Engineer: The site on this target, a Uma2 family endonuclease from Aquificota, centres on a helical phenylalanine. Here are the sequences.

Target: MQVKTKLTAEEFFKLYPECSRIELINREVYEMPGQCVNHQRVVGNLYFKLRSFLKEGMGEVLLSPVDVVFDQENVLQPDLVYVSDPSKVEDKVYGVPELVVEVISPQTLVRDFVEKRKLYERFKVKEYWLIFPLEKTMFVYELTENGYELYSYATERGKVKSKILEGFELEVEEVFKELKSLPTP

Starting binder, 66 residues: NIEEEQAKQIAEDAKESIRRIREEHGNDELKIRKAVPYFLLVITKHLTDSDYMEFAVEKIKEYAEQ

A model of the two together, with the target as the first chain:
Amino acid sequence: MQVKTKLTAEEFFKLYPECSRIELINREVYEMPGQCVNHQRVVGNLYFKLRSFLKEGMGEVLLSPVDVVFDQENVLQPDLVYVSDPSKVEDKVYGVPELVVEVISPQTLVRDFVEKRKLYERFKVKEYWLIFPLEKTMFVYELTENGYELYSYATERGKVKSKILEGFELEVEEVFKELKSLPTP
Amino acid sequence: NIEEEQAKQIAEDAKESIRRIREEHGNDELKIRKAVPYFLLVITKHLTDSDYMEFAVEKIKEYAEQ
């Protein structure tokens, strides 16, 4: 019989080398699934749009893999984060990003939509974006006094908007352009 | 429990919706897959309990992958 080991962030970093694809969620260790090329295309397309929008002094956008230390019980690796306060960005991100983005696969759907959504809500991440490559859909959740509420979304075509990045608009086709189907055996 | 019954109803509605798509359009993957985010919106409209949300999400995922 195996007993799950609960770790603090300090213990977690001692046991797992840098560049490991793992997360610490409520002191439990979770392995992250491998990323396919289309996942990288989606993240890259989004990163380009966000990086092009940000001006001097507006903060920084970072890509996975990067450790985000929310507290001593929670170290995550979101697909993309935006951090307005540069003092939080060192060798890792220490503290709460203003924006977290997760790119959804069938394997991650429950964790990202239910578990991580609640987690990011608890930490007061101001916006949580869910991107569904297979469904060509993007959700933008904003944090309100009642938790996350859907602020903007689009499927296949149309614009999504950010509340915290004033003036940022994105045609969802830009995120999903040039995605490729993998050959089946 | 009201949310338990709502979660079961959402799962049943998703099953029926996906079944109809397959009957009318075959295995058009995009049309089938688009049921997922649609029913995720329905879930957030009616459910707050994490366990019932997880149940409904898992069922929707299962039906879309068949």

Analyst: That is the target's Phe113, in a hydrophobic patch edged by charged residues and facing the binder's second and third helices. Every structure and outcome here is computed, and none is measured. Each variant builds on the incumbent, the best design so far.

Engineer: Do L40F and E54R together sacrifice binding strength?

Analyst: Yes, predicted strength falls sharply. Binder Phe40 keeps leucine's contacts with the target's Phe113, Phe132 and Phe139 and adds Leu109. Arg54 turns a like-charge approach to target Glu115 into a salt bridge. Yet binder Val57 and Glu58 lose target Val110. The larger side chains may disturb the fit, though neither is isolated.

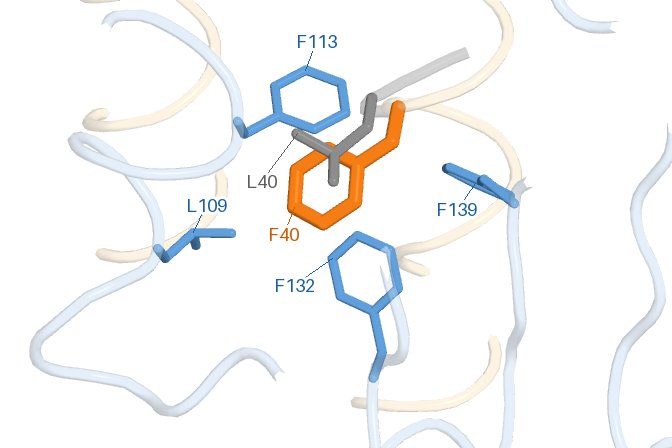
L40F beside target Leu109, Phe113, Phe132 and Phe139, with the old side chain gray, the new one orange and target residues blue. These views use one predicted model apiece and draw its polar contacts as dashes; the text counts only contacts that most of the models share.

Engineer: Is it correct to say that M53Q outperforms the incumbent?

Analyst: Correct, it is predicted to bind better and becomes the incumbent. On the binder's third helix, Gln53 keeps methionine's contact with target Val114 and adds a hydrogen bond to Arg117. An amide plausibly suits this border between hydrophobic and charged surface.

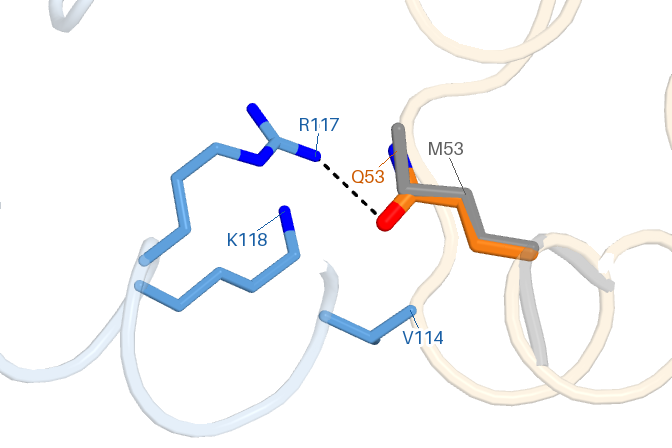
M53Q with target Val114, Arg117 and Lys118.

Engineer: Describe the binding consequence of L30E, R33H and E58S.

Analyst: Decline, predicted to be steep, with no reliable placement of the binder. In the incumbent, Leu30 and Arg33 touch target Glu135, the arginine through a salt bridge, while Glu58 touches Val110. Shortening the arginine and adding a nearby acid could both hurt, but the mutations cannot be separated.

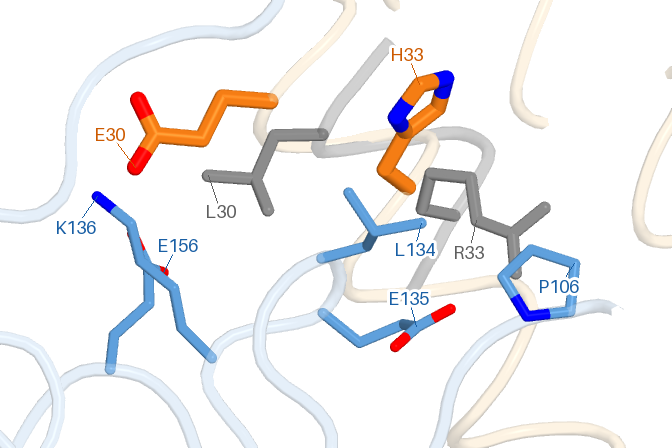
R33H and L30E laid onto the earlier pose, near target Leu134, Glu135 and Glu156.

Engineer: Would ordering L30I, P37D and K61Y give me a better binder?

Analyst: No, a much worse one is expected, and its position is uncertain. Binder Pro37 sits against target Glu135, Thr137 and Phe139, probably a poor home for aspartate. Tyrosine might also forfeit Lys61's hydrogen bond to the backbone of target Pro106.

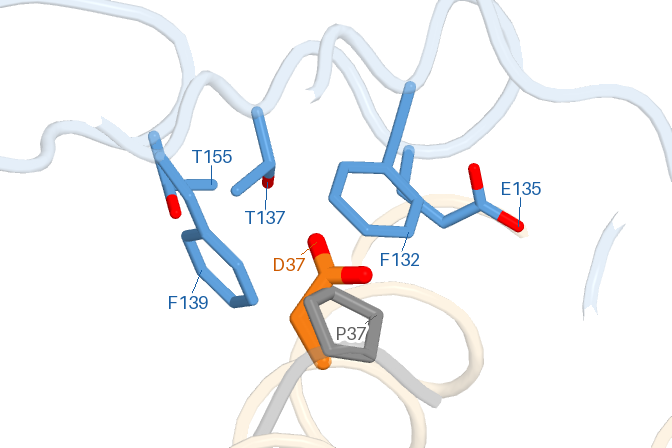
P37D laid onto the earlier pose, near target Glu135, Thr137 and Phe139.

Engineer: Is complex formation favoured or disfavoured by L30Y, P37F and L40V?

Analyst: Strongly disfavoured in the prediction, which yields no trustworthy arrangement. Rings at binder positions 30 and 37 may crowd target Glu135, while valine may fall short of the phenylalanines that Leu40 reaches.

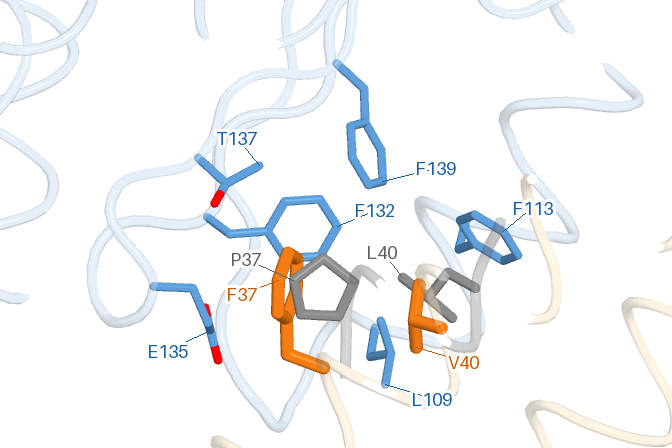
P37F and L40V with target Phe113, Phe132, Glu135 and Phe139.

Engineer: Where does the variant with S17A, P37V and L40M land relative to the incumbent?

Analyst: Above it in predicted binding, so all three carry forward. Binder Val37 exchanges target Phe139 for Phe132, and Met40 exchanges Phe132 for Leu109 while keeping Phe113 and Phe139. Position 17, on the first helix, has no lasting target contact either way. Binder Glu29 now reaches Leu182, and Leu30 moves from Glu135 to Leu134. A compact residue beside a flexible one may fit better, but no single mutation earns the credit.

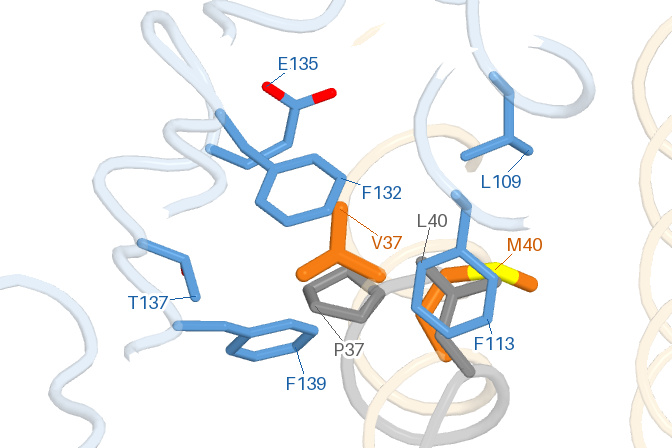
P37V and L40M with target Leu109, Phe113, Phe132 and Phe139.

Engineer: Do M40P and V57I sacrifice binding strength?

Analyst: Yes, heavily by prediction, and the binder finds no dependable position. Its Met40 and Val57 both meet target Leu109 and Phe113. Proline probably disrupts the second helix, though isoleucine's extra bulk could contribute.

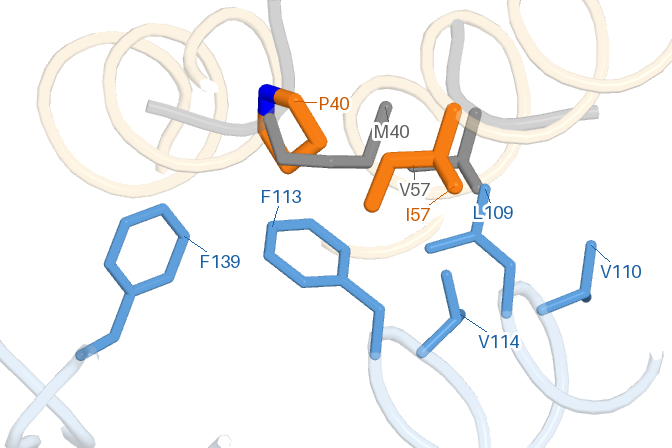
V57I and M40P laid onto the earlier pose, near target Leu109, Val110 and Phe113.

Engineer: Is it correct that E29K with E54I outperforms the incumbent?

Analyst: Incorrect, it is predicted to underperform. Binder Ile54 removes the like charge near target Glu115 and touches Val110 as well as Val114. However, Lys29 lets go of target Leu182, and neighbouring Leu30 loses Leu134. Loosening that end of the helix may outweigh the gain.

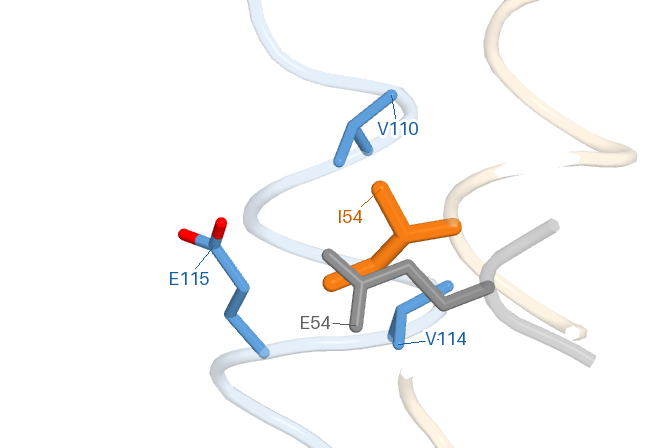
E54I with target Val110, Val114 and Glu115.

Engineer: What does E54Y do to binding?

Analyst: Nothing, to judge by the prediction, so the incumbent stays. Binder Tyr54 also covers target Val110 and Val114 without the charge conflict, but Lys61 loses its hydrogen bond to target Pro106. The changes may cancel, or the repulsion may cost little.

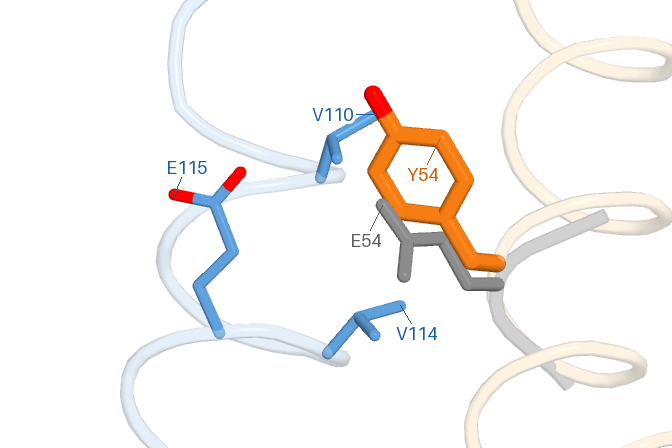
E54Y with target Val110, Val114 and Glu115.

Engineer: Would ordering V36L give me a better binder?

Analyst: No, a far worse one is predicted. Binder Val36 only grazes target Leu109, and leucine only grazes Glu135, so direct contacts explain little. Binder Leu30, Arg33 and Lys34 each lose a contact, suggesting that the added bulk unsettles the second helix.

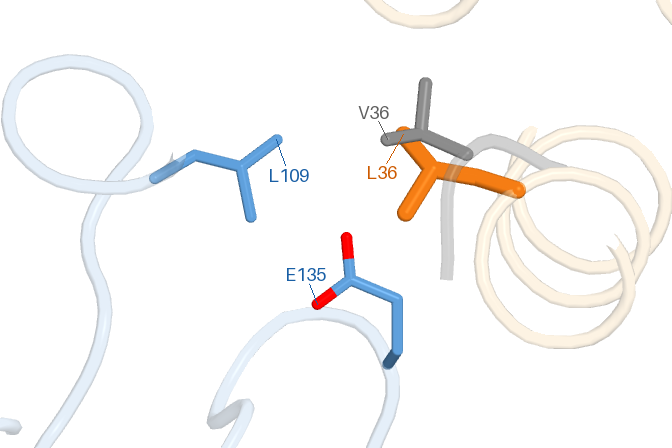
V36L with target Leu109 and Glu135.

Engineer: Is complex formation favoured or disfavoured by S50Y and Q53M?

Analyst: Favoured, as modelled, and this becomes the incumbent. Binder Ser50 touches target Lys118, whereas Tyr50 lies against Arg117, Lys118 and Glu121 and hydrogen bonds to Arg117 and Glu121. Gln53 by now scarcely reaches Arg117, and the restored methionine meets both it and Phe113. Tyrosine's ring and hydroxyl seem well matched to long charged side chains, although the two mutations share the result.

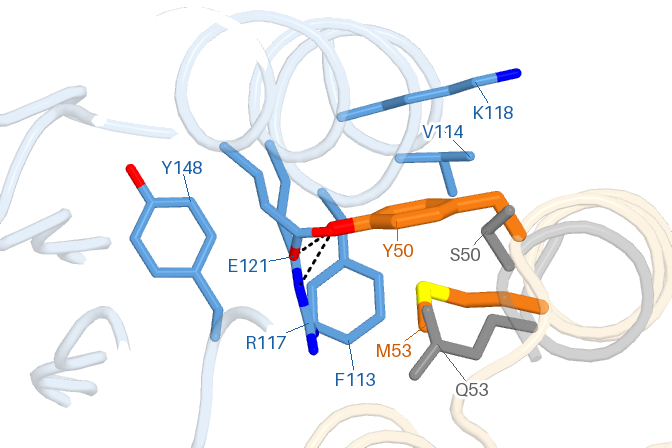
S50Y and Q53M with target Phe113, Arg117, Lys118 and Glu121.

Engineer: Where does the variant with E29V, Y50V and M53F land?

Analyst: Far below the incumbent in predicted binding, with no credible docking. Valine cannot make binder Tyr50's hydrogen bonds, Phe53 may crowd target Phe113, and Val29 may miss Leu182. Any of these could matter.

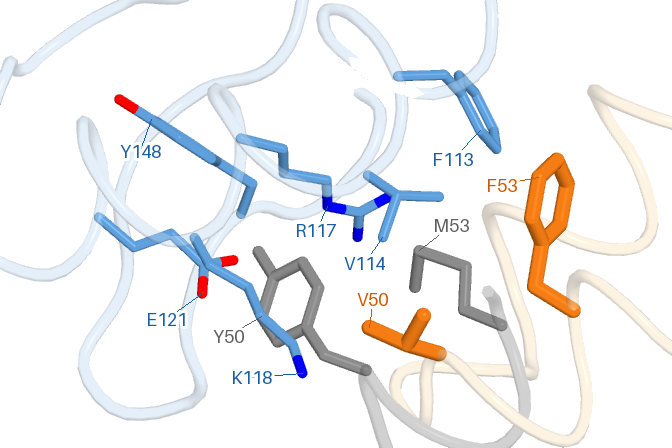
Y50V and M53F with target Phe113, Arg117 and Glu121.

Engineer: Does I43K sacrifice binding strength?

Analyst: Yes, the predicted loss is large. Binder Ile43 rests on target Phe113, and lysine abandons that contact. Binder Met40 also loses Phe139, and Thr44 loses its hydrogen bond to Tyr141. A charge beside this hydrophobic centre appears to disturb the neighbours too.

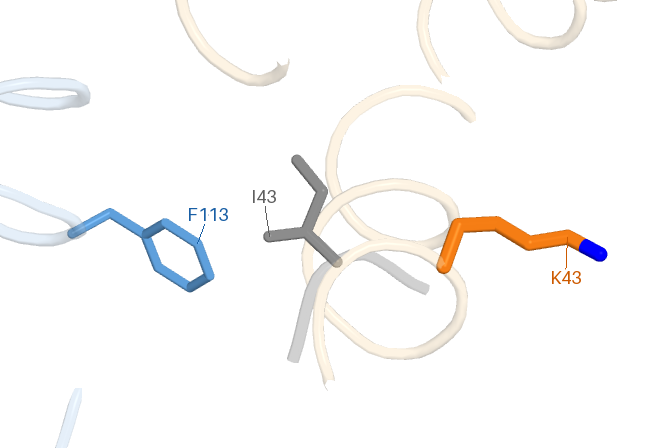
I43K with target Phe113.

Engineer: Is it correct that E29Y with L30E outperforms the incumbent?

Analyst: Incorrect, computed binding is weaker. The new side chains lose target Leu182 and Leu134 respectively, while binder Arg33 slips off Pro106 and Lys34 off Glu135. Replacing leucine with an acid near Glu135 is a plausible cause, though not an isolated one.

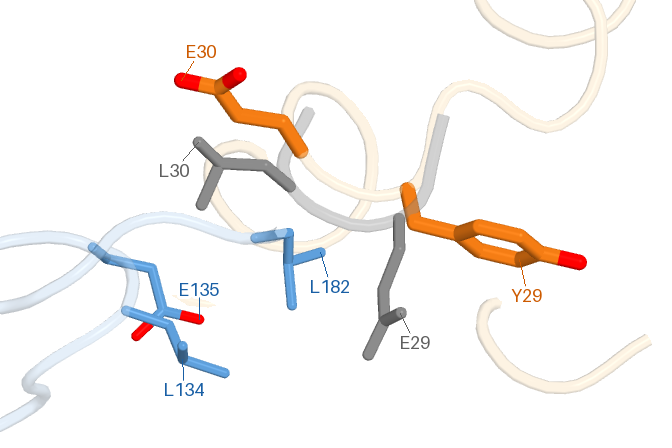
E29Y and L30E with target Leu134, Glu135 and Leu182.

Engineer: Sum up the binding consequence of E29Q and E54A.

Analyst: None, by prediction, and the incumbent stays. Binder Gln29 and Ala54 only brush target Leu182 and Val114, which the glutamates contact more fully, while Arg33 picks up Leu182. Neither acid seems essential, and removing the charge near Glu115 again brings no net gain.

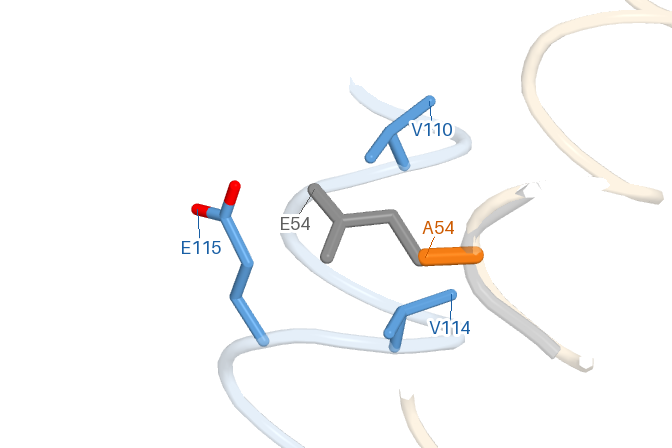
E54A with target Val110, Val114 and Glu115.

Engineer: Would ordering K34Y give me a better binder?

Analyst: No, expect a much worse one. Binder Tyr34 still touches target Glu135, but a hydrogen bond replaces lysine's salt bridge to Glu156. The binder shifts, and its Met40 and Val57 lose target Leu109. The charge pair may help hold the whole interface in register.

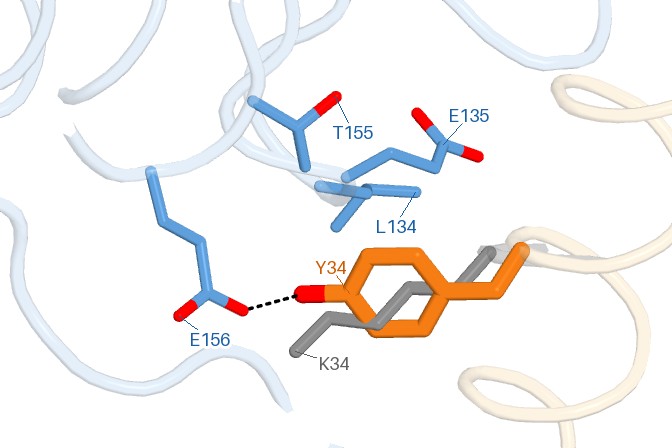
K34Y with target Glu135, Thr155 and Glu156.

Engineer: Is complex formation favoured or disfavoured by R33Y, K34R and M53L?

Analyst: Heavily disfavoured, as modelled, with no convincing bound position. Tyrosine cannot keep binder Arg33's salt bridge to target Glu135, a likely cost. Arg34 retains the charge with a different shape, and Leu53 may not span Phe113 and Arg117 as methionine does, so blame remains unassigned.

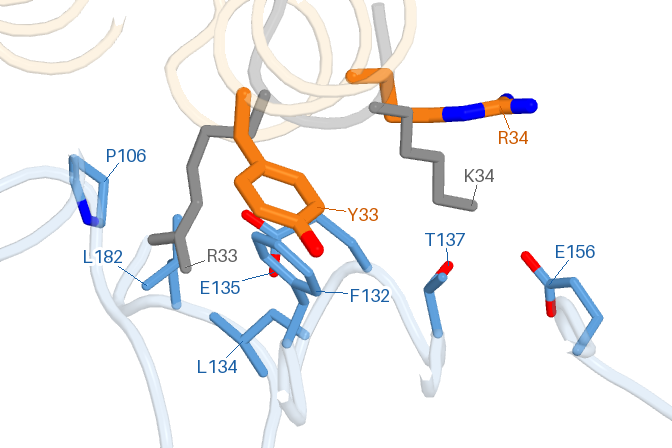
R33Y and K34R laid onto the earlier pose, near target Pro106, Glu135 and Glu156.

Engineer: Which design is best overall, and what does this target want?

Analyst: The incumbent carrying S17A, P37V, L40M and S50Y, with methionine back at 53. It is predicted to bind far better than the start, through a confidently modelled interface.

Final binder: NIEEEQAKQIAEDAKEAIRRIREEHGNDELKIRKAVVYFMLVITKHLTDYDYMEFAVEKIKEYAEQ

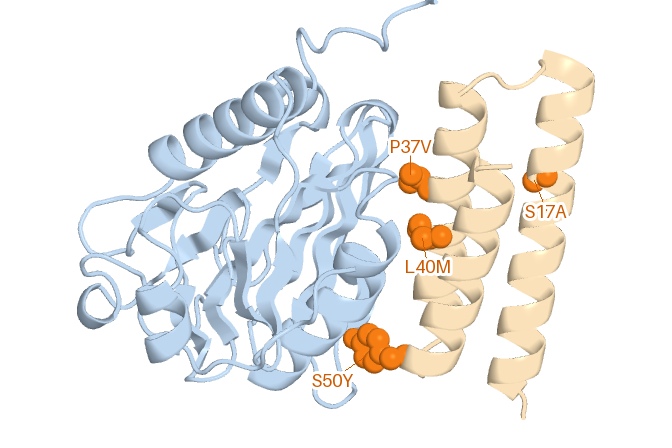
The final complex, with the target pale blue, the binder pale orange and side chains that differ from the start as orange spheres.

Analyst: The predictions favour hydrophobic cover over the target's Leu109, Phe113, Phe132 and Phe139, supplied by binder Val37, Met40, Leu41, Ile43, Met53 and Val57. Around it, they favour positive binder residues, Arg33 and Lys34, facing target Glu135 and Glu156, and Tyr50 hydrogen bonding to Arg117 and Glu121. Binder Leu30 covers target Leu134, while Thr44 and Lys61 hydrogen bond to Tyr141 and the Pro106 backbone. Binder position 54 accepts tyrosine or, alongside Gln29, alanine, without predicted benefit.

The clearest things to avoid in the binder are leucine at 36, lysine at 43 and tyrosine at 34. Proline at 40, rings at 37 or 40, acids at 30 or 37 and loss of Arg33 also look unfavourable, though that evidence comes only from combined mutations.